Nanobody edits against a T5 Orf172 domain protein

The target is the bacteriophage T5 Orf172 DNA-binding domain-containing protein of Gymnopus androsaceus JB14, possibly just one domain of it. The site spans short strands, their neighbouring loops and an arginine-rich helix near the C-terminus. Every structure and binding outcome here is computed, and nothing is measured.

Target sequence: MKRSREFLKRRLEVLKARPISAADGPGFLYPFFETDYMVKVGTTVNPCQRKRQWNTDCYNPLRVWYDPIPCPNSHRAEAIAHILLEMRCLDRPKRACLTCGKRHREKFTFNGTRQEILRRVRRVLLRAISM

Starting nanobody (VHH): DVQLVESGGGLVQPGGSLRLSCAASGDTSRILFMGWYRQAPGKQRELVATILGGGRTGYADSVKGRFTISRDNAKNTVYLQMNSLRPEDTAVYYCNAILVSESLDLSSYWGQGTLVTVSS

Co-folded model of the target and the binder:
Amino acid sequence: MKRSREFLKRRLEVLKARPISAADGPGFLYPFFETDYMVKVGTTVNPCQRKRQWNTDCYNPLRVWYDPIPCPNSHRAEAIAHILLEMRCLDRPKRACLTCGKRHREKFTFNGTRQEILRRVRRVLLRAISM
Amino acid sequence: DVQLVESGGGLVQPGGSLRLSCAASGDTSRILFMGWYRQAPGKQRELVATILGGGRTGYADSVKGRFTISRDNAKNTVYLQMNSLRPEDTAVYYCNAILVSESLDLSSYWGQGTLVTVSS
């Protein structure tokens, strides 16, 4: 269930105004499709290792990975990206994962073809990195 | 398409300094940002420093306070100033550029690398 636009707008303004933390170093934002319409965006310093961890802990052979995007302050970029994605998504599921039983936060559903969704997600990620 | 040419690597004693350069040529107007990676023998390539078009920088914890990334927009050149070098900084250093198309497709370009050896 997605939060209200008013709440998300306030949180975005707070994140944008916050000084960039010295502890927030470079990393990668990585998008993948969990299903045809559901996208996860996470952050990591090692995309190859992170992909192996997902495959070990929560195997999904239908998952489709897209190129990770480097950024100078990866945790800030991820937080902003999640807010922007939530503002645009149809839904943000809260249910436990049927495969591993964990609640995988930061998954978002969208309308459209996979390519249309990927382009919208990429635009959000690039904006979040620059903000 | 973009070509990247690194220079400035070499052999240096611990505590020494080196300045790496990465000159970009070709379709440089599409460059979204640039960065430096390094790869030590037997290890995976790791991100060391990044710089956005607007000048914001980011550094891996292992190099903060010792390395500085900078850009000369007129020359389309990115630099990595490496100070207080340690043996664990020994690696091949690679320059990377990420380009974006009008359709938001991303392309990644790499230089050939320049070897930095820190040894007494």

Numbering runs sequentially along each chain, without an antibody scheme. All edits are to the binder, and each mutant is built from and compared with the incumbent, the best design so far.

Mutant 1. R56S leaves predicted binding about level, and the incumbent stays. The CDR2 arginine lies against target I20 and hydrogen-bonds to the backbone of target I129 and M131, but sits near the like-charged target R76. Serine only grazes target P72 and N73. Binder T57 and K64 gain hydrogen bonds, while binder F33 loses target I69. Relief of repulsion and the new bonds may offset the lost contacts.

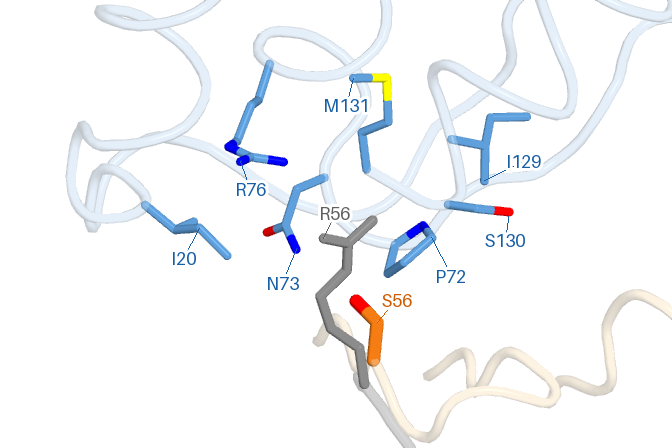
R56S near target I20, P72, R76 and I129, with the old side chain gray, the new one orange and target residues blue. These views use one predicted model apiece and draw its polar contacts as dashes; only those that persist from model to model count as bonds in the text.

Mutant 2. L104G gives a predicted loss. The CDR3 leucine rests against target R123, and with glycine the binder has no reliable placement. Arginine's hydrocarbon stem is a useful surface for a leucine, and glycine probably forfeits that contact while loosening the loop.

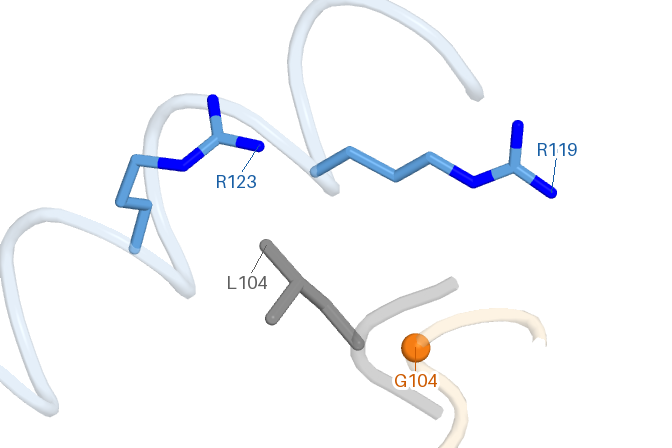
L104G laid onto the earlier design's pose, with target R119 and R123.

Mutant 3. With L52M, predicted binding is weaker. The CDR2 leucine sits against target P72 and I129, whereas the methionine mutant cannot be placed with confidence. Both side chains are hydrophobic, so this spot may depend on leucine's compact, branched shape.

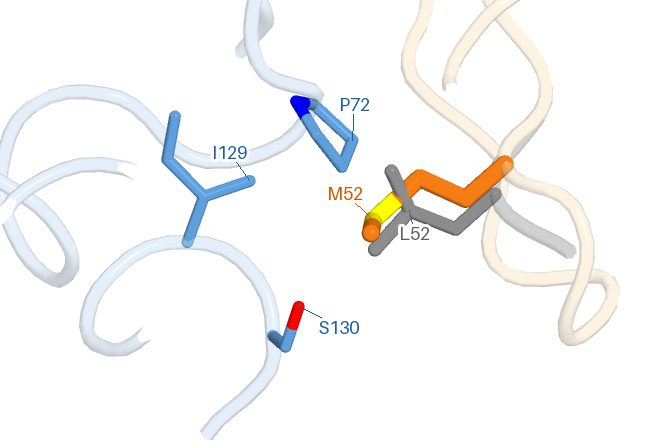
L52M beside target P72, I129 and S130.

Mutant 4. R56T/S103D brings a predicted gain and becomes the incumbent. In CDR2, threonine gives up the arginine's contacts and its proximity to target R76, and settles against target P72. In CDR3, position 103 only brushes target R119 before and after. Binder K64 adds a hydrogen bond to the backbone of target D24, as in mutant 1. Threonine's methyl group could suit the proline, and aspartate the basic helix, but neither edit is isolated.

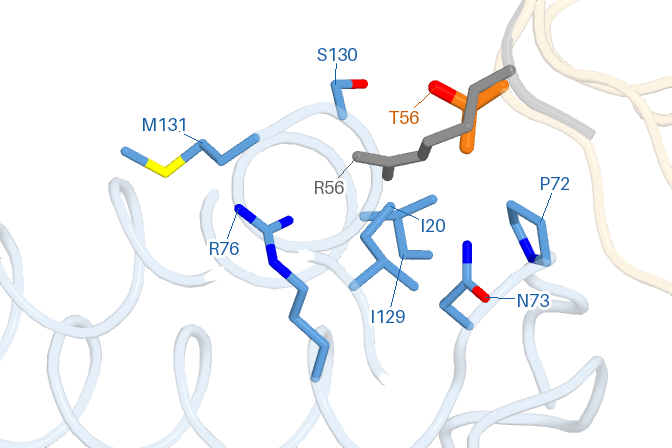
R56T with target I20, P72, R76 and I129.

Mutant 5. L32E/L52Y produces a large predicted loss. In the incumbent, L32 of CDR1 touches target L126, and binder L52 touches target P72 and I129. The mutant's binding mode is uncertain. A charge facing leucine and a bulky ring at 52 could each disturb this nonpolar patch.

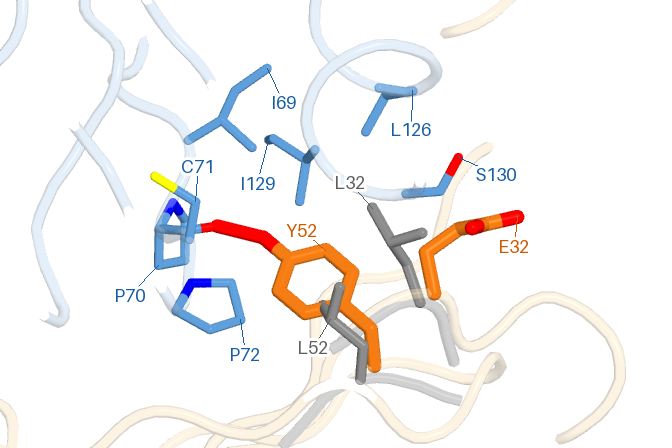
L32E/L52Y with target P72, L126 and I129.

Mutant 6. Predicted binding weakens with I98V. The CDR3 isoleucine leans on target P70, and no dependable pose emerges with valine. The side chain is just one carbon shorter, which suggests that reach toward the proline ring matters.

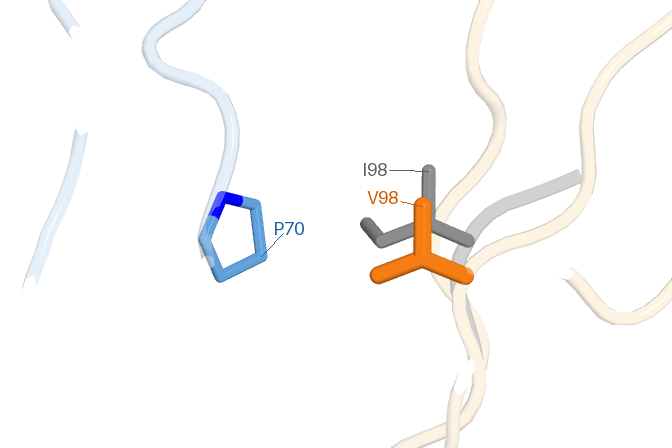
I98V next to target P70.

Mutant 7. L52R/I98A is a predicted loss. It replaces the binder side chains that meet target P70, P72 and I129, and the resulting complex is poorly defined. Arginine brings charge to a nonpolar patch and alanine shortens position 98 further, so either could be responsible.

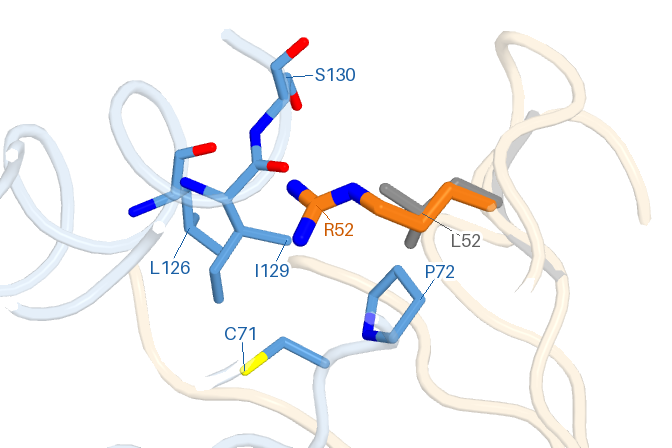
L52R laid onto the earlier design's pose, with target P72, L126 and I129.

Mutant 8. L104S makes predicted binding much weaker. In the current incumbent, the leucine lies against target R119 and R123, and its backbone hydrogen-bonds to target R122. Serine yields no trustworthy placement. As with glycine, a small residue seems unable to cover the arginine stems.

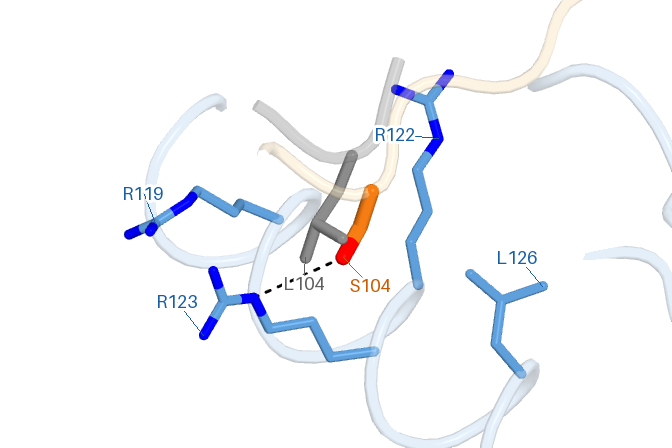
L104S among target R119, R122, R123 and L126.

Mutant 9. For D105F the result is a predicted loss. The CDR3 aspartate forms a salt bridge with target R122. Phenylalanine still touches that arginine, but a neutral ring apparently does not make up for the charge pair.

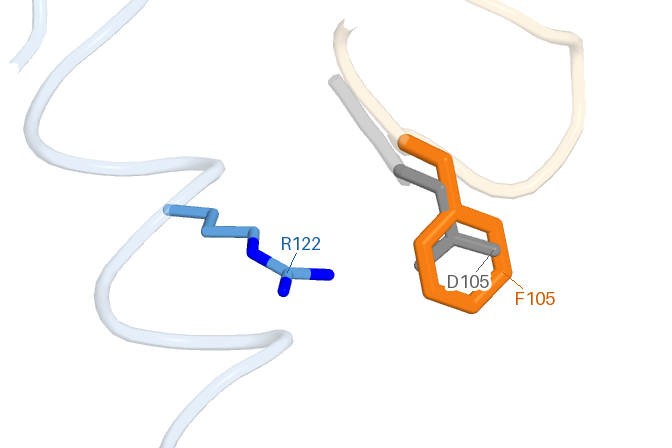
D105F facing target R122.

Mutant 10. F33I delivers a large predicted gain and takes over as incumbent. Both the old and new CDR1 side chains contact target P70, and framework L47 now also reaches target G27. The smaller, branched residue may let the surfaces seat more closely, though these modest contact changes do not explain the size of the gain.

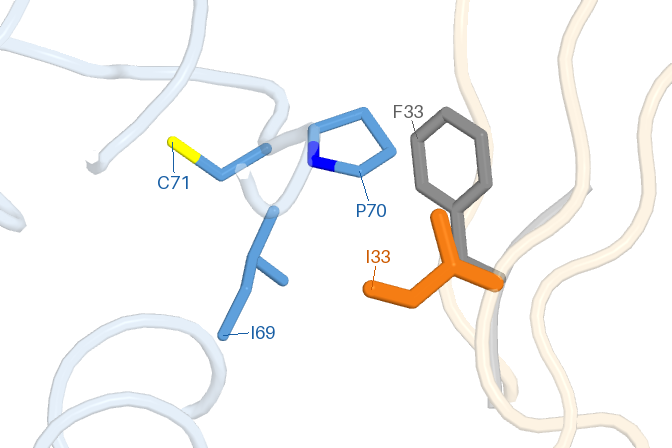
F33I with target I69, P70 and C71.

Mutant 11. Predicted binding is far weaker for I33T/D105E. Threonine retains only a glancing contact with target P70, while glutamate preserves the salt bridge to target R122. Lost hydrophobic contact at 33 is a plausible cause, but the longer acid may also carry a cost.

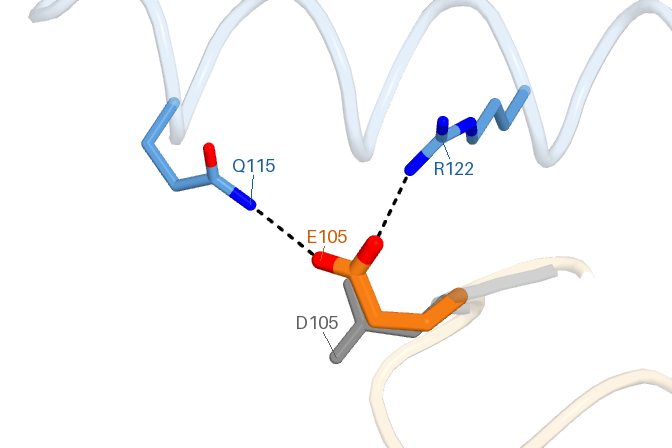
D105E with target Q115 and R122.

Mutant 12. T50S gives weaker predicted binding. The CDR2 threonine nestles against target C71 and P72, whereas serine only skims them and target P26. Binder T57 and V100 gain contacts, but binder L32 loses target L126, binder T56 loses target P72, and binder L104 loses its backbone bond to target R122. The methyl group appears to help hold the wider interface in register.

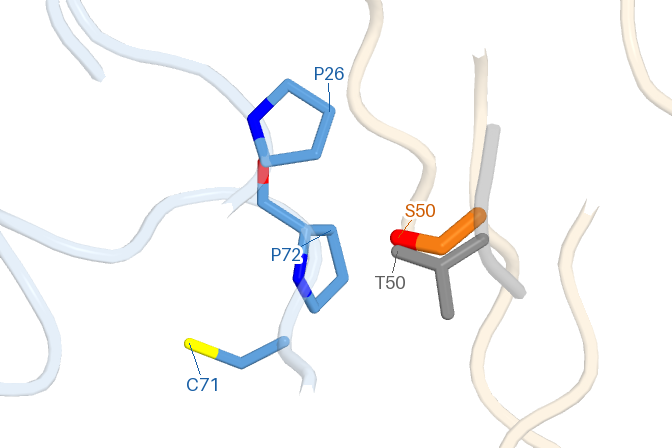
T50S near target P26, C71 and P72.

Mutant 13. A large predicted loss follows G58D. The CDR2 glycine sits in faint contact with target P26 and P72, and the aspartate mutant has no well-defined pose. There may be little room for a side chain here, and prolines offer a charge no partner.

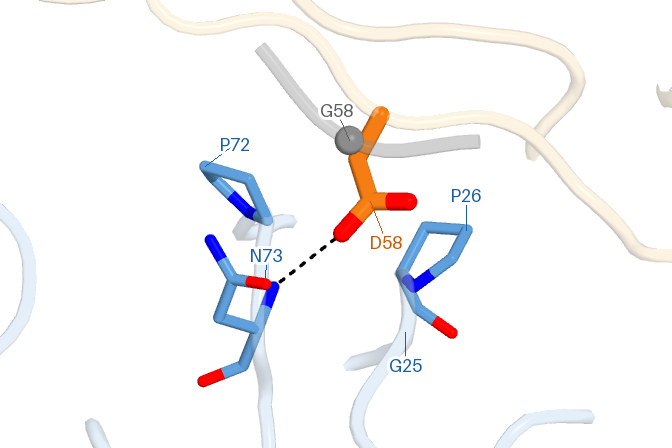
G58D with target G25, P26, P72 and N73.

Mutant 14. L52F/G58K leaves predicted binding much weaker. The incumbent's contacts with target P72 and I129, and its light touch on target P26, give way to an uncertain complex. Both edits add bulk around target P72, so crowding is plausible, though their shares cannot be separated.

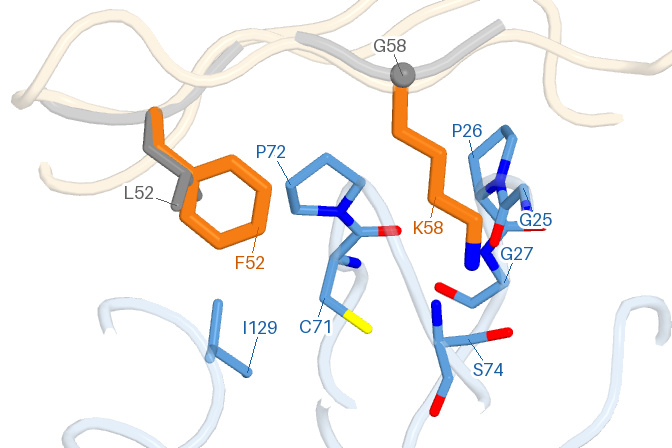
L52F/G58K laid onto the earlier design's pose, with target P26, P72 and I129.

Mutant 15. L104G, now in the incumbent carrying I33, is a large predicted loss. Leucine's contacts with target R119 and R123 and its backbone bond to target R122 disappear, and glycine holds no consistent contact. Binder L106 picks up target L126, apparently too little to compensate.

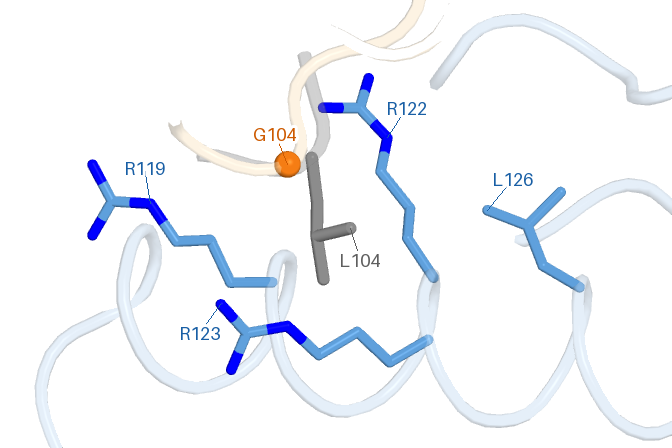
L104G with target R119, R122, R123 and L126.

Mutant 16. Y59W lowers predicted binding. Either aromatic residue at this CDR2 position only brushes target G25 and P26. The larger ring adds no contact, and the contacts leave the loss unexplained.

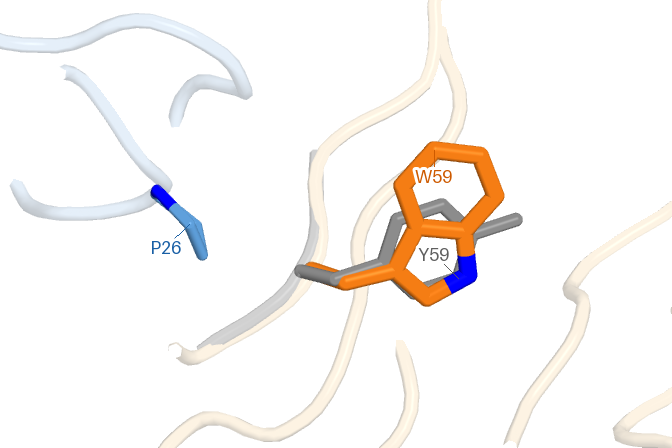
Y59W beside target P26.

Mutant 17. With L32F, predicted binding is stronger, and this mutant becomes the incumbent. Leucine touches target L126, while phenylalanine spans both target L126 and I129. Binder I33 also gains target C71, and binder V100 gains target L126. The broader ring probably covers the helix's hydrophobic face more fully.

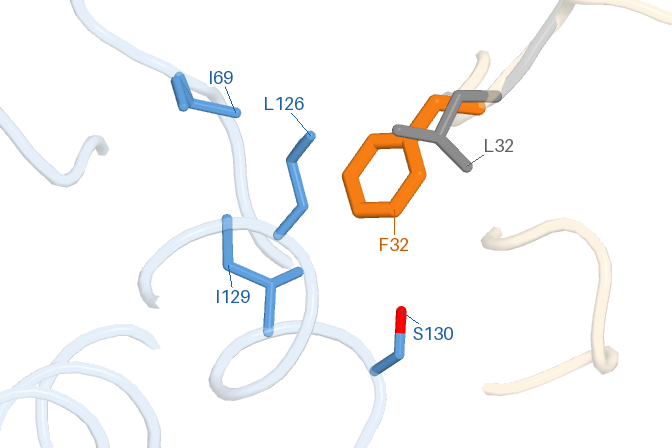
L32F with target I69, L126, I129 and S130.

Mutant 18. I98A/L106V results in a large predicted loss. Both edits shorten CDR3 side chains. Alanine still contacts target P70, and valine keeps target I69 but loses target R122. New contacts elsewhere, including a salt bridge from binder D103 to target R119, do not rescue it. Thinner hydrophobic packing is a likely reason, consistent with I98V, but the two edits are not separated.

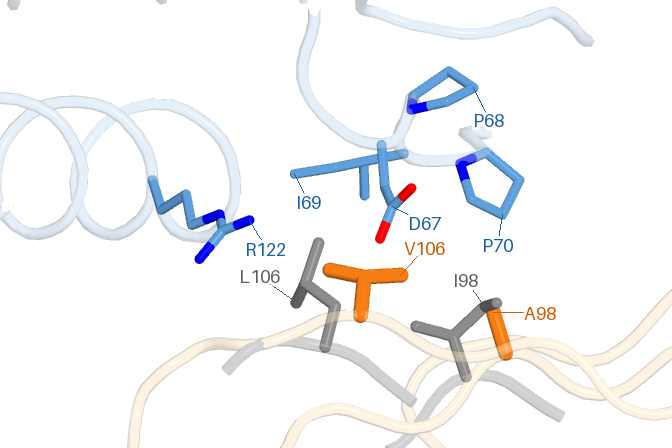
I98A/L106V with target I69, P70 and R122.

The best design overall is mutant 17, which carries L32F/F33I/R56T/S103D. It shows a large predicted gain over the start, and its modelled interface is confident.

Final nanobody: DVQLVESGGGLVQPGGSLRLSCAASGDTSRIFIMGWYRQAPGKQRELVATILGGGTTGYADSVKGRFTISRDNAKNTVYLQMNSLRPEDTAVYYCNAILVSEDLDLSSYWGQGTLVTVSS

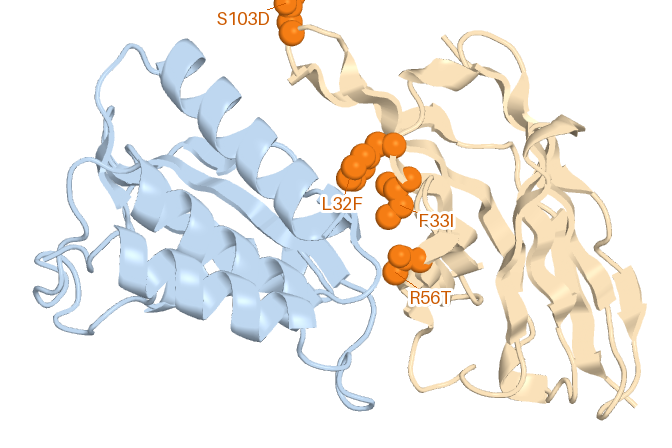
The final complex, with the target pale blue, the binder pale orange and side chains that differ from the start as orange spheres.

Against this target, the predictions favor closely fitted hydrophobic side chains over target I69 to P72 and the helix face at target L126 and I129. On the binder, that means an aromatic ring at 32, isoleucine at 33 and 98, threonine at 50 and leucine at 52, with glycine leaving room at 58. Along the helix's arginines, they favor binder L104 against target R119 and R123, and binder D105 paired with target R122. Binder L106 bridges target I69 and R122. Binder T56 and D103 are supported only as a pair. Framework Y37, Q44, L47 and K64 contact target A22 to F28 and N46, but remain untested by edits.

The predictions argue against shrinking binder positions 50, 98 or 104, removing the acid at 105, putting a charge at 58 or enlarging Y59. Every mutant that replaces binder L52 also fares worse, as do the double mutants with a polar residue at 32 or 33.